# Minibinder designs against an aminoglycoside phosphotransferase domain-containing protein from Hypocreales

Target sequence: MLDKHQNNTHWAVRLNPTHGMFIAFLMSSFYATVPSSVGAALAEQLRRESLLVMSHGDICPKNIIVDKSQIIAIMGWDCAGWYPDWWEYVKFFEARTSDKNSDWYEYASEIFCEEFPAELAAYQGVVRCQLP

Starting binder sequence: GRRIYKFENDDLGLKIFMIFDDNGGAMLFPSPLDSDSDSGEESIFEQLRRILRVIELSSTRPHPVEDVDPDDPEFRRAYSRASRAIREHRERRQ

In silico complex, binder last:
Amino acid sequence: MLDKHQNNTHWAVRLNPTHGMFIAFLMSSFYATVPSSVGAALAEQLRRESLLVMSHGDICPKNIIVDKSQIIAIMGWDCAGWYPDWWEYVKFFEARTSDKNSDWYEYASEIFCEEFPAELAAYQGVVRCQLP
Amino acid sequence: GRRIYKFENDDLGLKIFMIFDDNGGAMLFPSPLDSDSDSGEESIFEQLRRILRVIELSSTRPHPVEDVDPDDPEFRRAYSRASRAIREHRERRQ
């Protein structure tokens, strides 16, 4: 699910990606309003190299089809691709929710075997700098 | 063509099919390896945990998992089940 907008660069289709290539891609995607020191802090927090793993990138209630208390399908793979092992966890906290799922983020410890709070905090710091 | 991937982990008791179509659509549907699980009251969150873990463990190598033959009987059964359940889910909204 390739980028359909000129302002989006879709990582998911890159061949033979590496951790360093992903970090460079991520840093290049930030708005000019993000101070360089904030971006550098995120890059420092993400310095631990890992193999890239297949990730969905948009785990949220609307993408999970449930029937009779069973997951029967997961949709919404537009952002899927090969990412560092912390990416799925960090993106989980950007999930769109509704009033029926207002407690979605509270289940992170049940959904993820390993948590990445330092990476989350750093990433969220950059995201906040991109907002008004 | 359509690309079909299989992710499988016997220790987690789960097989997952993932299909990508020519139009860029994608769907993942789980298929339990052990159909006689008596403790089947696993929560949605525990089910999601296992699915994500299988995908992660199966993808730690630098190449994609093996392609699945579209005529594979197991795949066709799982795909048919998932498609029917999605259709029934949509119809209940009427």

All structures were computed, and every binding outcome is a prediction from a modelled interface, not a measurement.

## 1. Positions 48 and 49

The first design changed binder leucine 48 to tyrosine and arginine 49 to leucine. In the first helix, Leu48 had nestled against target Ile64, Trp104 and Ile111, while Arg49 hydrogen-bonded to the backbone of target Ser109 and Glu110.

Predicted binding was reduced. Tyr48 turned toward target Ile59, Ile74 and Glu88, and Leu49 touched only Ile111. Displaced hydrophobic packing or the lost hydrogen bonds could explain it.

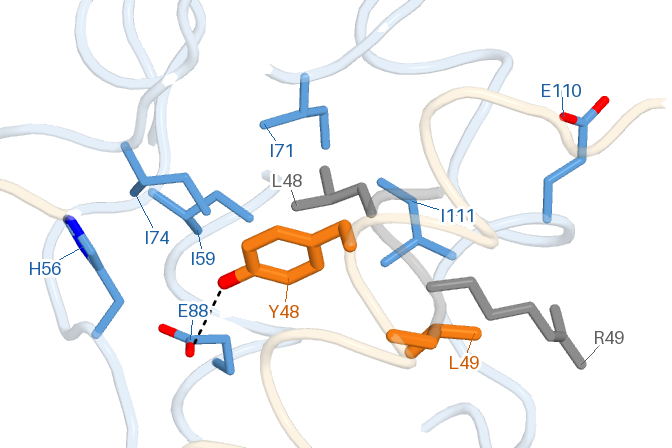
Binder Leu48Tyr and Arg49Leu near target Ile59, Glu88 and Ile111, with old side chains gray, new ones orange and target residues blue. These views use one predicted model apiece and draw its polar contacts as dashes; the text counts only contacts that most of the models share.

## 2. Positions 28 and 55

Binder leucine 28 to methionine came with isoleucine 55 to valine. Leu28, on a strand, had contacted target Ile74 and Trp77, and the helical Ile55 touched target Met54.

Predicted binding was essentially unchanged, so the starting design remained the running best. Met28 kept a backbone hydrogen bond to target Ile74 and Val55 still reached Met54, suggesting tolerance for similar hydrophobic side chains.

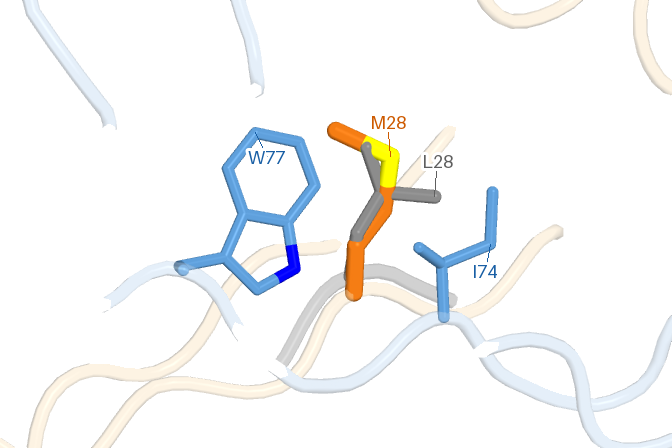
Binder Leu28Met beside target Ile74 and Trp77.

## 3. Positions 44 and 45

Next came binder isoleucine 44 to serine and phenylalanine 45 to methionine. Ile44 had rested against target Val66 and residues 69 to 71, and Phe45 against target Trp104, Tyr107 and Ile111.

Predicted binding stayed about level, and neither substitution was kept. Met45 retained the phenylalanine's partners, while Ser44 only grazed the target, so bulk at 44 seemed dispensable.

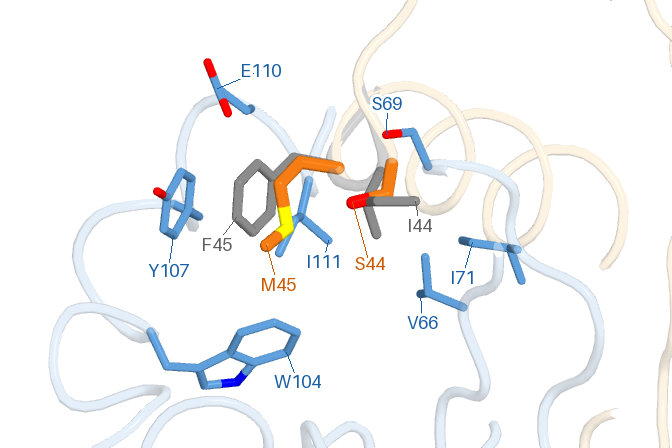
Binder Ile44Ser and Phe45Met near target Val66, Ser69, Trp104 and Tyr107.

## 4. Positions 26 and 44

This design changed binder alanine 26 to glutamine and isoleucine 44 to proline. Ala26, on the strand, had touched target Trp77, and Ile44 the patch around target Val66.

The pair was predicted to strengthen binding and became the running best. Gln26 met target Met75, and Pro44 touched Ser69. The backbone bond to target Ile74 passed from binder Leu28 to Met27, suggesting a shifted strand register. That shift may have helped, as may proline's suitability for the start of a helix.

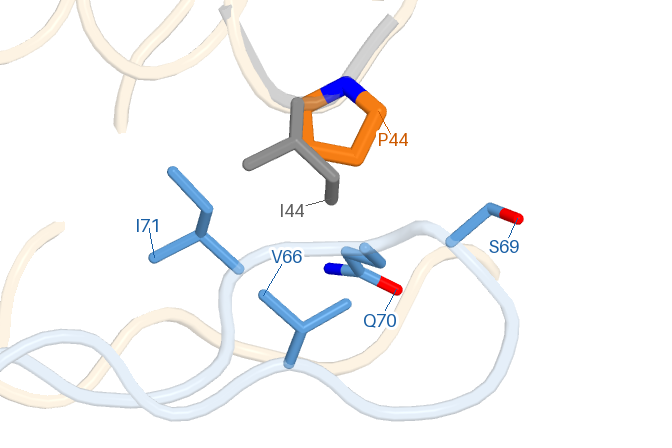
Binder Ile44Pro beside target Val66, Ser69, Gln70 and Ile71.

## 5. Positions 53 and 82

Binder arginine 53 to alanine was combined with alanine 82 to glycine. Arg53 now had no persistent partner, while Ala82, in the second helix, touched target Ile72.

Predicted binding fell. Neither new residue engaged the target, and binder Phe29 lost its backbone bond to Ile72. Removing the alanine's methyl group may have loosened that corner.

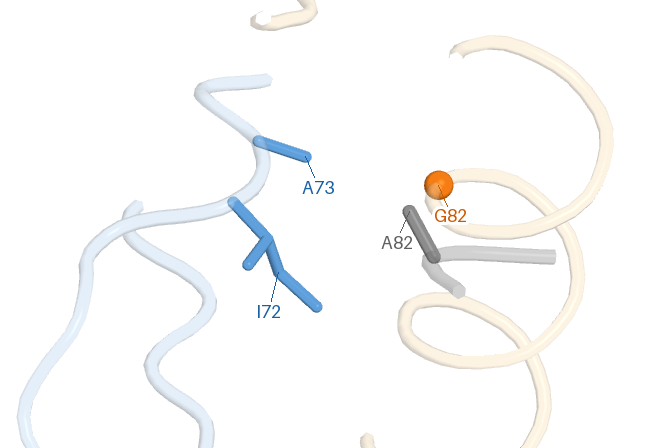
Binder Ala82Gly near target Ile72 and Ala73.

## 6. Positions 27 and 45

Here the binder substitutions were methionine 27 to valine and phenylalanine 45 to proline. Met27 had engaged target Ile74 and Trp77, and Phe45 lay against target Trp104, Tyr107 and Ile111.

They were predicted to weaken binding. Val27 preserved its contacts, but Pro45 touched only target Tyr107 and Glu110, making lost hydrophobic coverage the likelier cause.

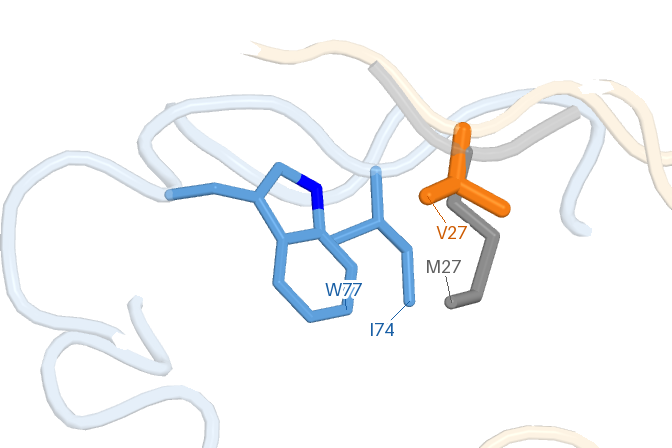
Binder Met27Val beside target Ile74 and Trp77.

## 7. Positions 30 and 85

Binder proline 30 to valine accompanied alanine 85 to glycine. Pro30, in the loop after the strand, had brushed target Gln70, and Ala85, in the second helix, touched target Ile65.

Predicted binding declined. The binder shifted on the target, with Val30 forming a backbone bond to target Ile72 while Met27 lost its bond to Ile74. Unlike proline, valine can donate a backbone hydrogen bond, which perhaps encouraged a different strand pairing.

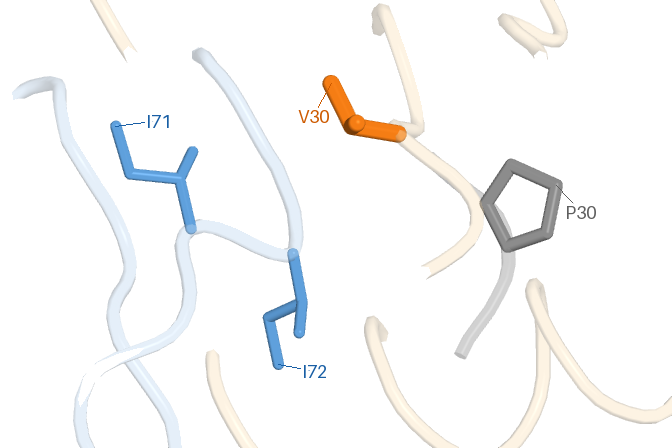
Binder Pro30Val near target Ile71 and Ile72, with the old binder laid onto the new pose.

## 8. Positions 46 and 85

Binder glutamate 46 to serine was paired with alanine 85 to glycine. Glu46, in the first helix, had no lasting contact, and Ala85 touched target Ile65.

Predicted binding improved, making this the running best. Ser46 and Gly85 made only glancing contacts, but target Glu110 gained a hydrogen bond from binder Ser43 and contact with Phe45. Removing a negative charge near Glu110 plausibly eased repulsion, although neither substitution was tested alone.

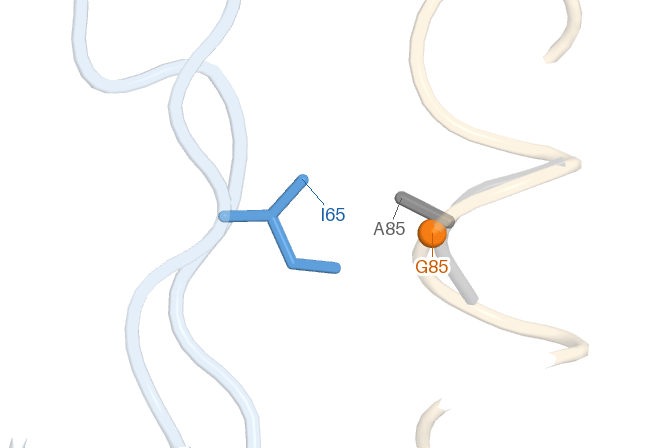
Binder Ala85Gly beside target Ile65.

## 9. Positions 30 and 39

Binder proline 30 to valine returned, with serine 39 to aspartate. Neither loop residue had been in regular contact with the target.

Predicted binding was sharply reduced. Val30 engaged target Ile71 and Ile72, and the backbone bond to Ile74 reverted from binder Met27 to Leu28. The strand had apparently slipped toward its original register. Asp39 made no contact, leaving its role unclear.

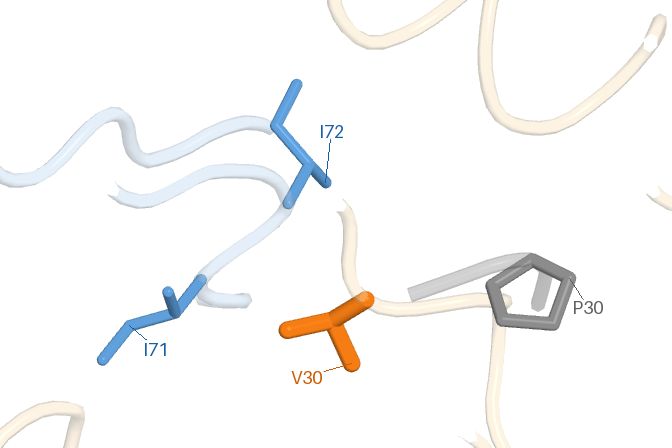
Binder Pro30Val near target Ile71 and Ile72, with the old binder superimposed on the new pose.

## 10. Positions 10 and 30

This design combined binder aspartate 10 to glutamate with proline 30 to valine, both at loop positions without stable target contacts.

It was predicted to bind more weakly. Neither new residue engaged the target, yet binder Gln26, Leu28 and Phe29 lost contact with target Met75, Ala73 and Ile71, respectively. Proline's rigidity may have been positioning the neighbouring strand.

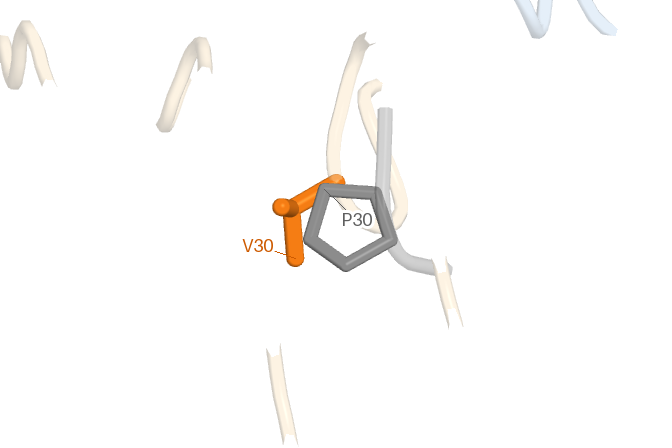
Binder Pro30Val, with no target residue close enough to draw.

## 11. Positions 30 and 45

Binder proline 30 to valine was joined by phenylalanine 45 to proline. Pro30 had no firm partner, whereas Phe45 covered target Trp104, Tyr107, Glu110 and Ile111.

Predicted binding dropped. Pro45 again missed target Trp104 and Ile111, and binder Met27 and Phe29 lost their backbone bonds to the target. Both the helix and the strand probably suffered.

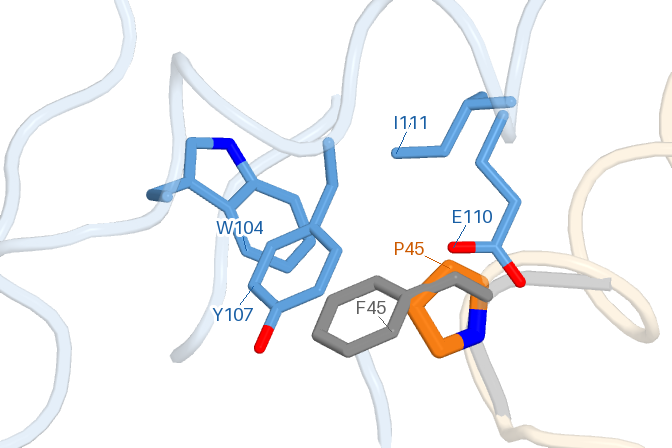
Binder Phe45Pro near target Trp104, Tyr107, Glu110 and Ile111.

## 12. Positions 25 and 42

The binder substitutions were glycine 25 to asparagine and glutamate 42 to glutamine. Gly25, on the strand, had skimmed target Gly76 and Trp77, and Glu42, in a loop, target Ser69.

They were predicted to weaken binding greatly. Asn25 lost contact, Gln42 grazed target Gln70, and the Ile74 backbone bond again reverted to binder Leu28. The shifted register may need glycine's small size or flexibility, though these slight contacts do not explain so large a loss.

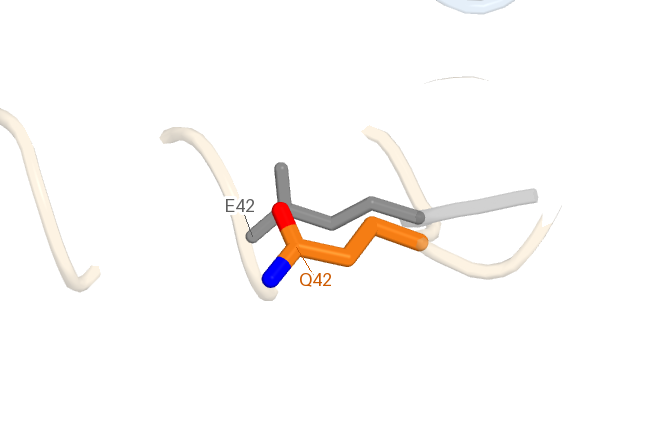
Binder Glu42Gln, with no target residue near enough to show.

## 13. Positions 48 and 52

Binder leucine 48 to methionine came with leucine 52 to alanine. Leu48 had contacted target Ile64, Ile71, Trp104 and Ile111, and Leu52, a helical turn along, target Ile59, Glu88 and Phe112.

Predicted binding fell steeply. Met48 lost target Trp104, and Ala52 no longer reached the target. The shorter side chain probably left a gap in the hydrophobic interface.

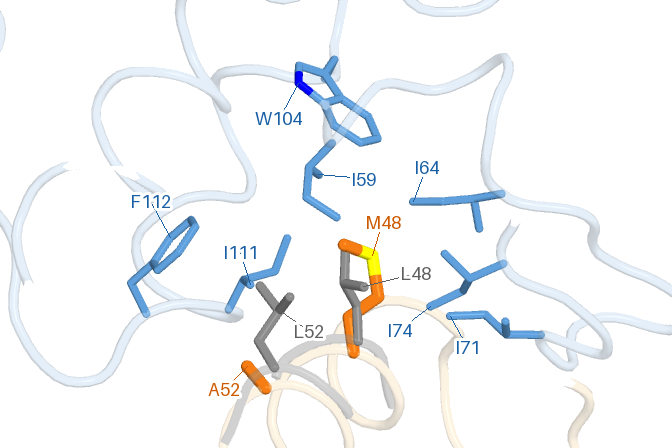
Binder Leu48Met and Leu52Ala among target Ile59, Ile64, Trp104 and Phe112.

## 14. Positions 29 and 49

This design changed binder phenylalanine 29 to tryptophan and arginine 49 to tryptophan. Phe29 had lain along target residues 71 to 74, backbone-bonded to Ile72, while Arg49 touched target Ile111 and Cys113.

Predicted binding was much weaker. Trp49 added target Phe112, but Trp29 kept only a contact with Ile72 and lost the backbone bond. The larger ring likely fitted poorly against the target strand.

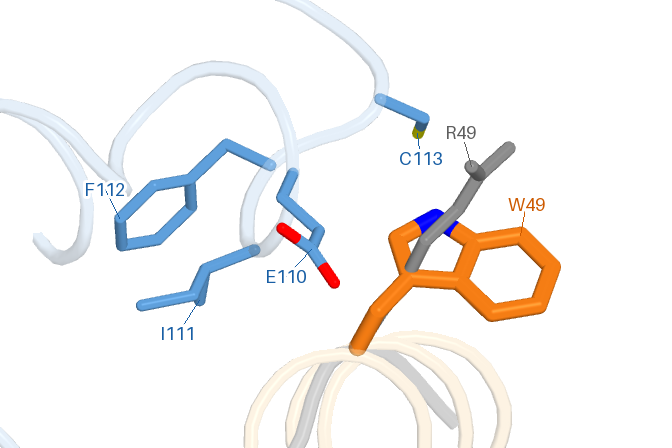
Binder Arg49Trp beside target Glu110, Ile111, Phe112 and Cys113.

## 15. Positions 33 and 81

Binder leucine 33 to glutamate accompanied arginine 81 to lysine. Leu33, in a loop, had brushed target Gln70 and Ile71. Arg81, in the second helix, formed a salt bridge and a hydrogen bond with target Asp67.

Predicted binding hardly moved, and the running best stood. Glu33 made no contact and Lys81 only grazed target Ile72, so the salt bridge apparently contributed little.

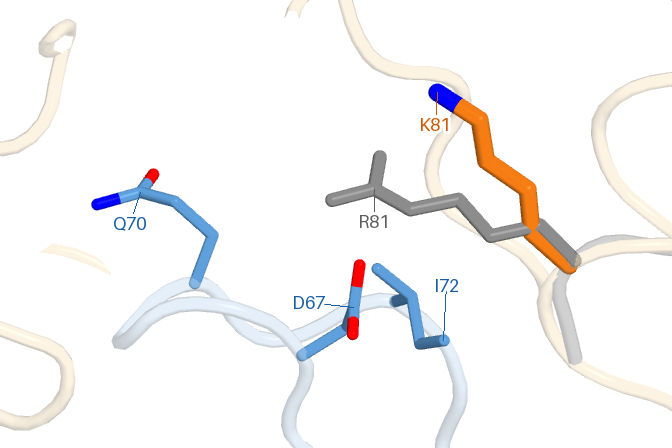
Binder Arg81Lys near target Asp67, Gln70 and Ile72.

## 16. Positions 26 and 27

Binder glutamine 26 to proline was combined with methionine 27 to valine. Gln26 had touched target Met75, and Met27 engaged target Ile74 and Trp77.

Predicted binding was reduced. Pro26 met target Trp77, Val27 made only faint contacts, and the Ile74 backbone bond returned to binder Leu28. Valine had preserved the pairing in design 6, so proline, which suits strands poorly, was the likelier cause.

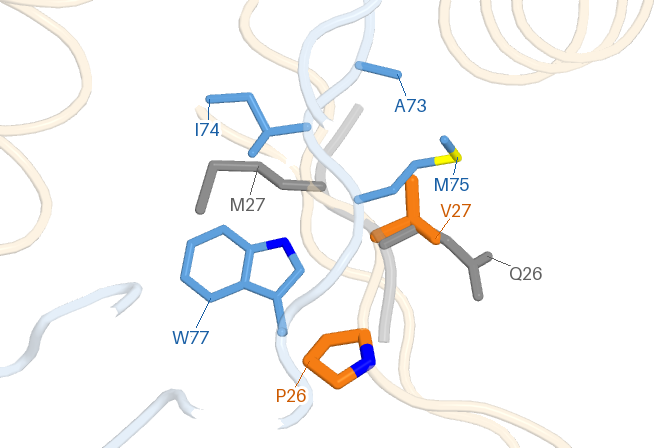
Binder Gln26Pro and Met27Val near target Ala73, Ile74, Met75 and Trp77.

## What this target wants from a binder

Design 8 was the best overall, predicted to bind more strongly than the start through a confidently modelled interface. It carried Gln26, Pro44, Ser46 and Gly85.

Final binder sequence: GRRIYKFENDDLGLKIFMIFDDNGGQMLFPSPLDSDSDSGEESPFSQLRRILRVIELSSTRPHPVEDVDPDDPEFRRAYSRASRGIREHRERRQ

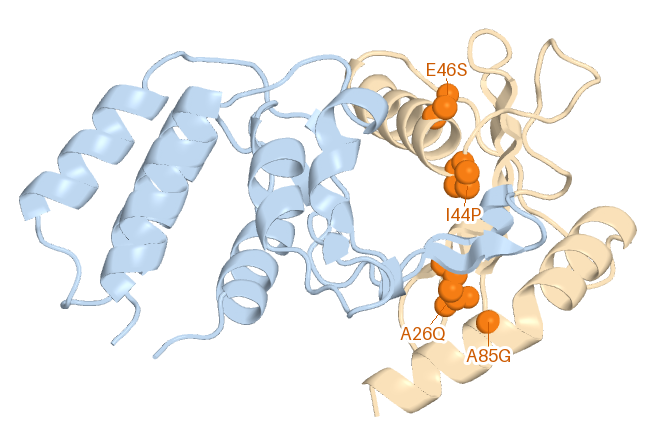
The final complex, with the target pale blue, the binder pale orange and side chains that differ from the start as orange spheres.

The predictions favored a binder strand paired with the target's, with Met27 backbone-bonded to target Ile74 and Phe29 to Ile72. They favored keeping binder Gly25, Gln26 and Pro30 around it. Every design with valine at 30 had weaker predicted binding, though each carried another substitution.

On the binder's first helix, they favored phenylalanine or methionine at 45 against target Trp104, Tyr107 and Ile111, and leucines at 48 and 52 against the hydrophobic surface spanning target Ile59, Ile64 and Phe112. Proline suited binder position 44, and a small neutral residue suited 46, near target Glu110. The salt bridge to target Asp67 appeared optional.

Although substitutions always came in pairs, the predictions argued against proline at binder positions 26 or 45, larger rings at 29 or 48, replacing Arg49 with a hydrophobic residue, and trimming Leu52 or Ala82.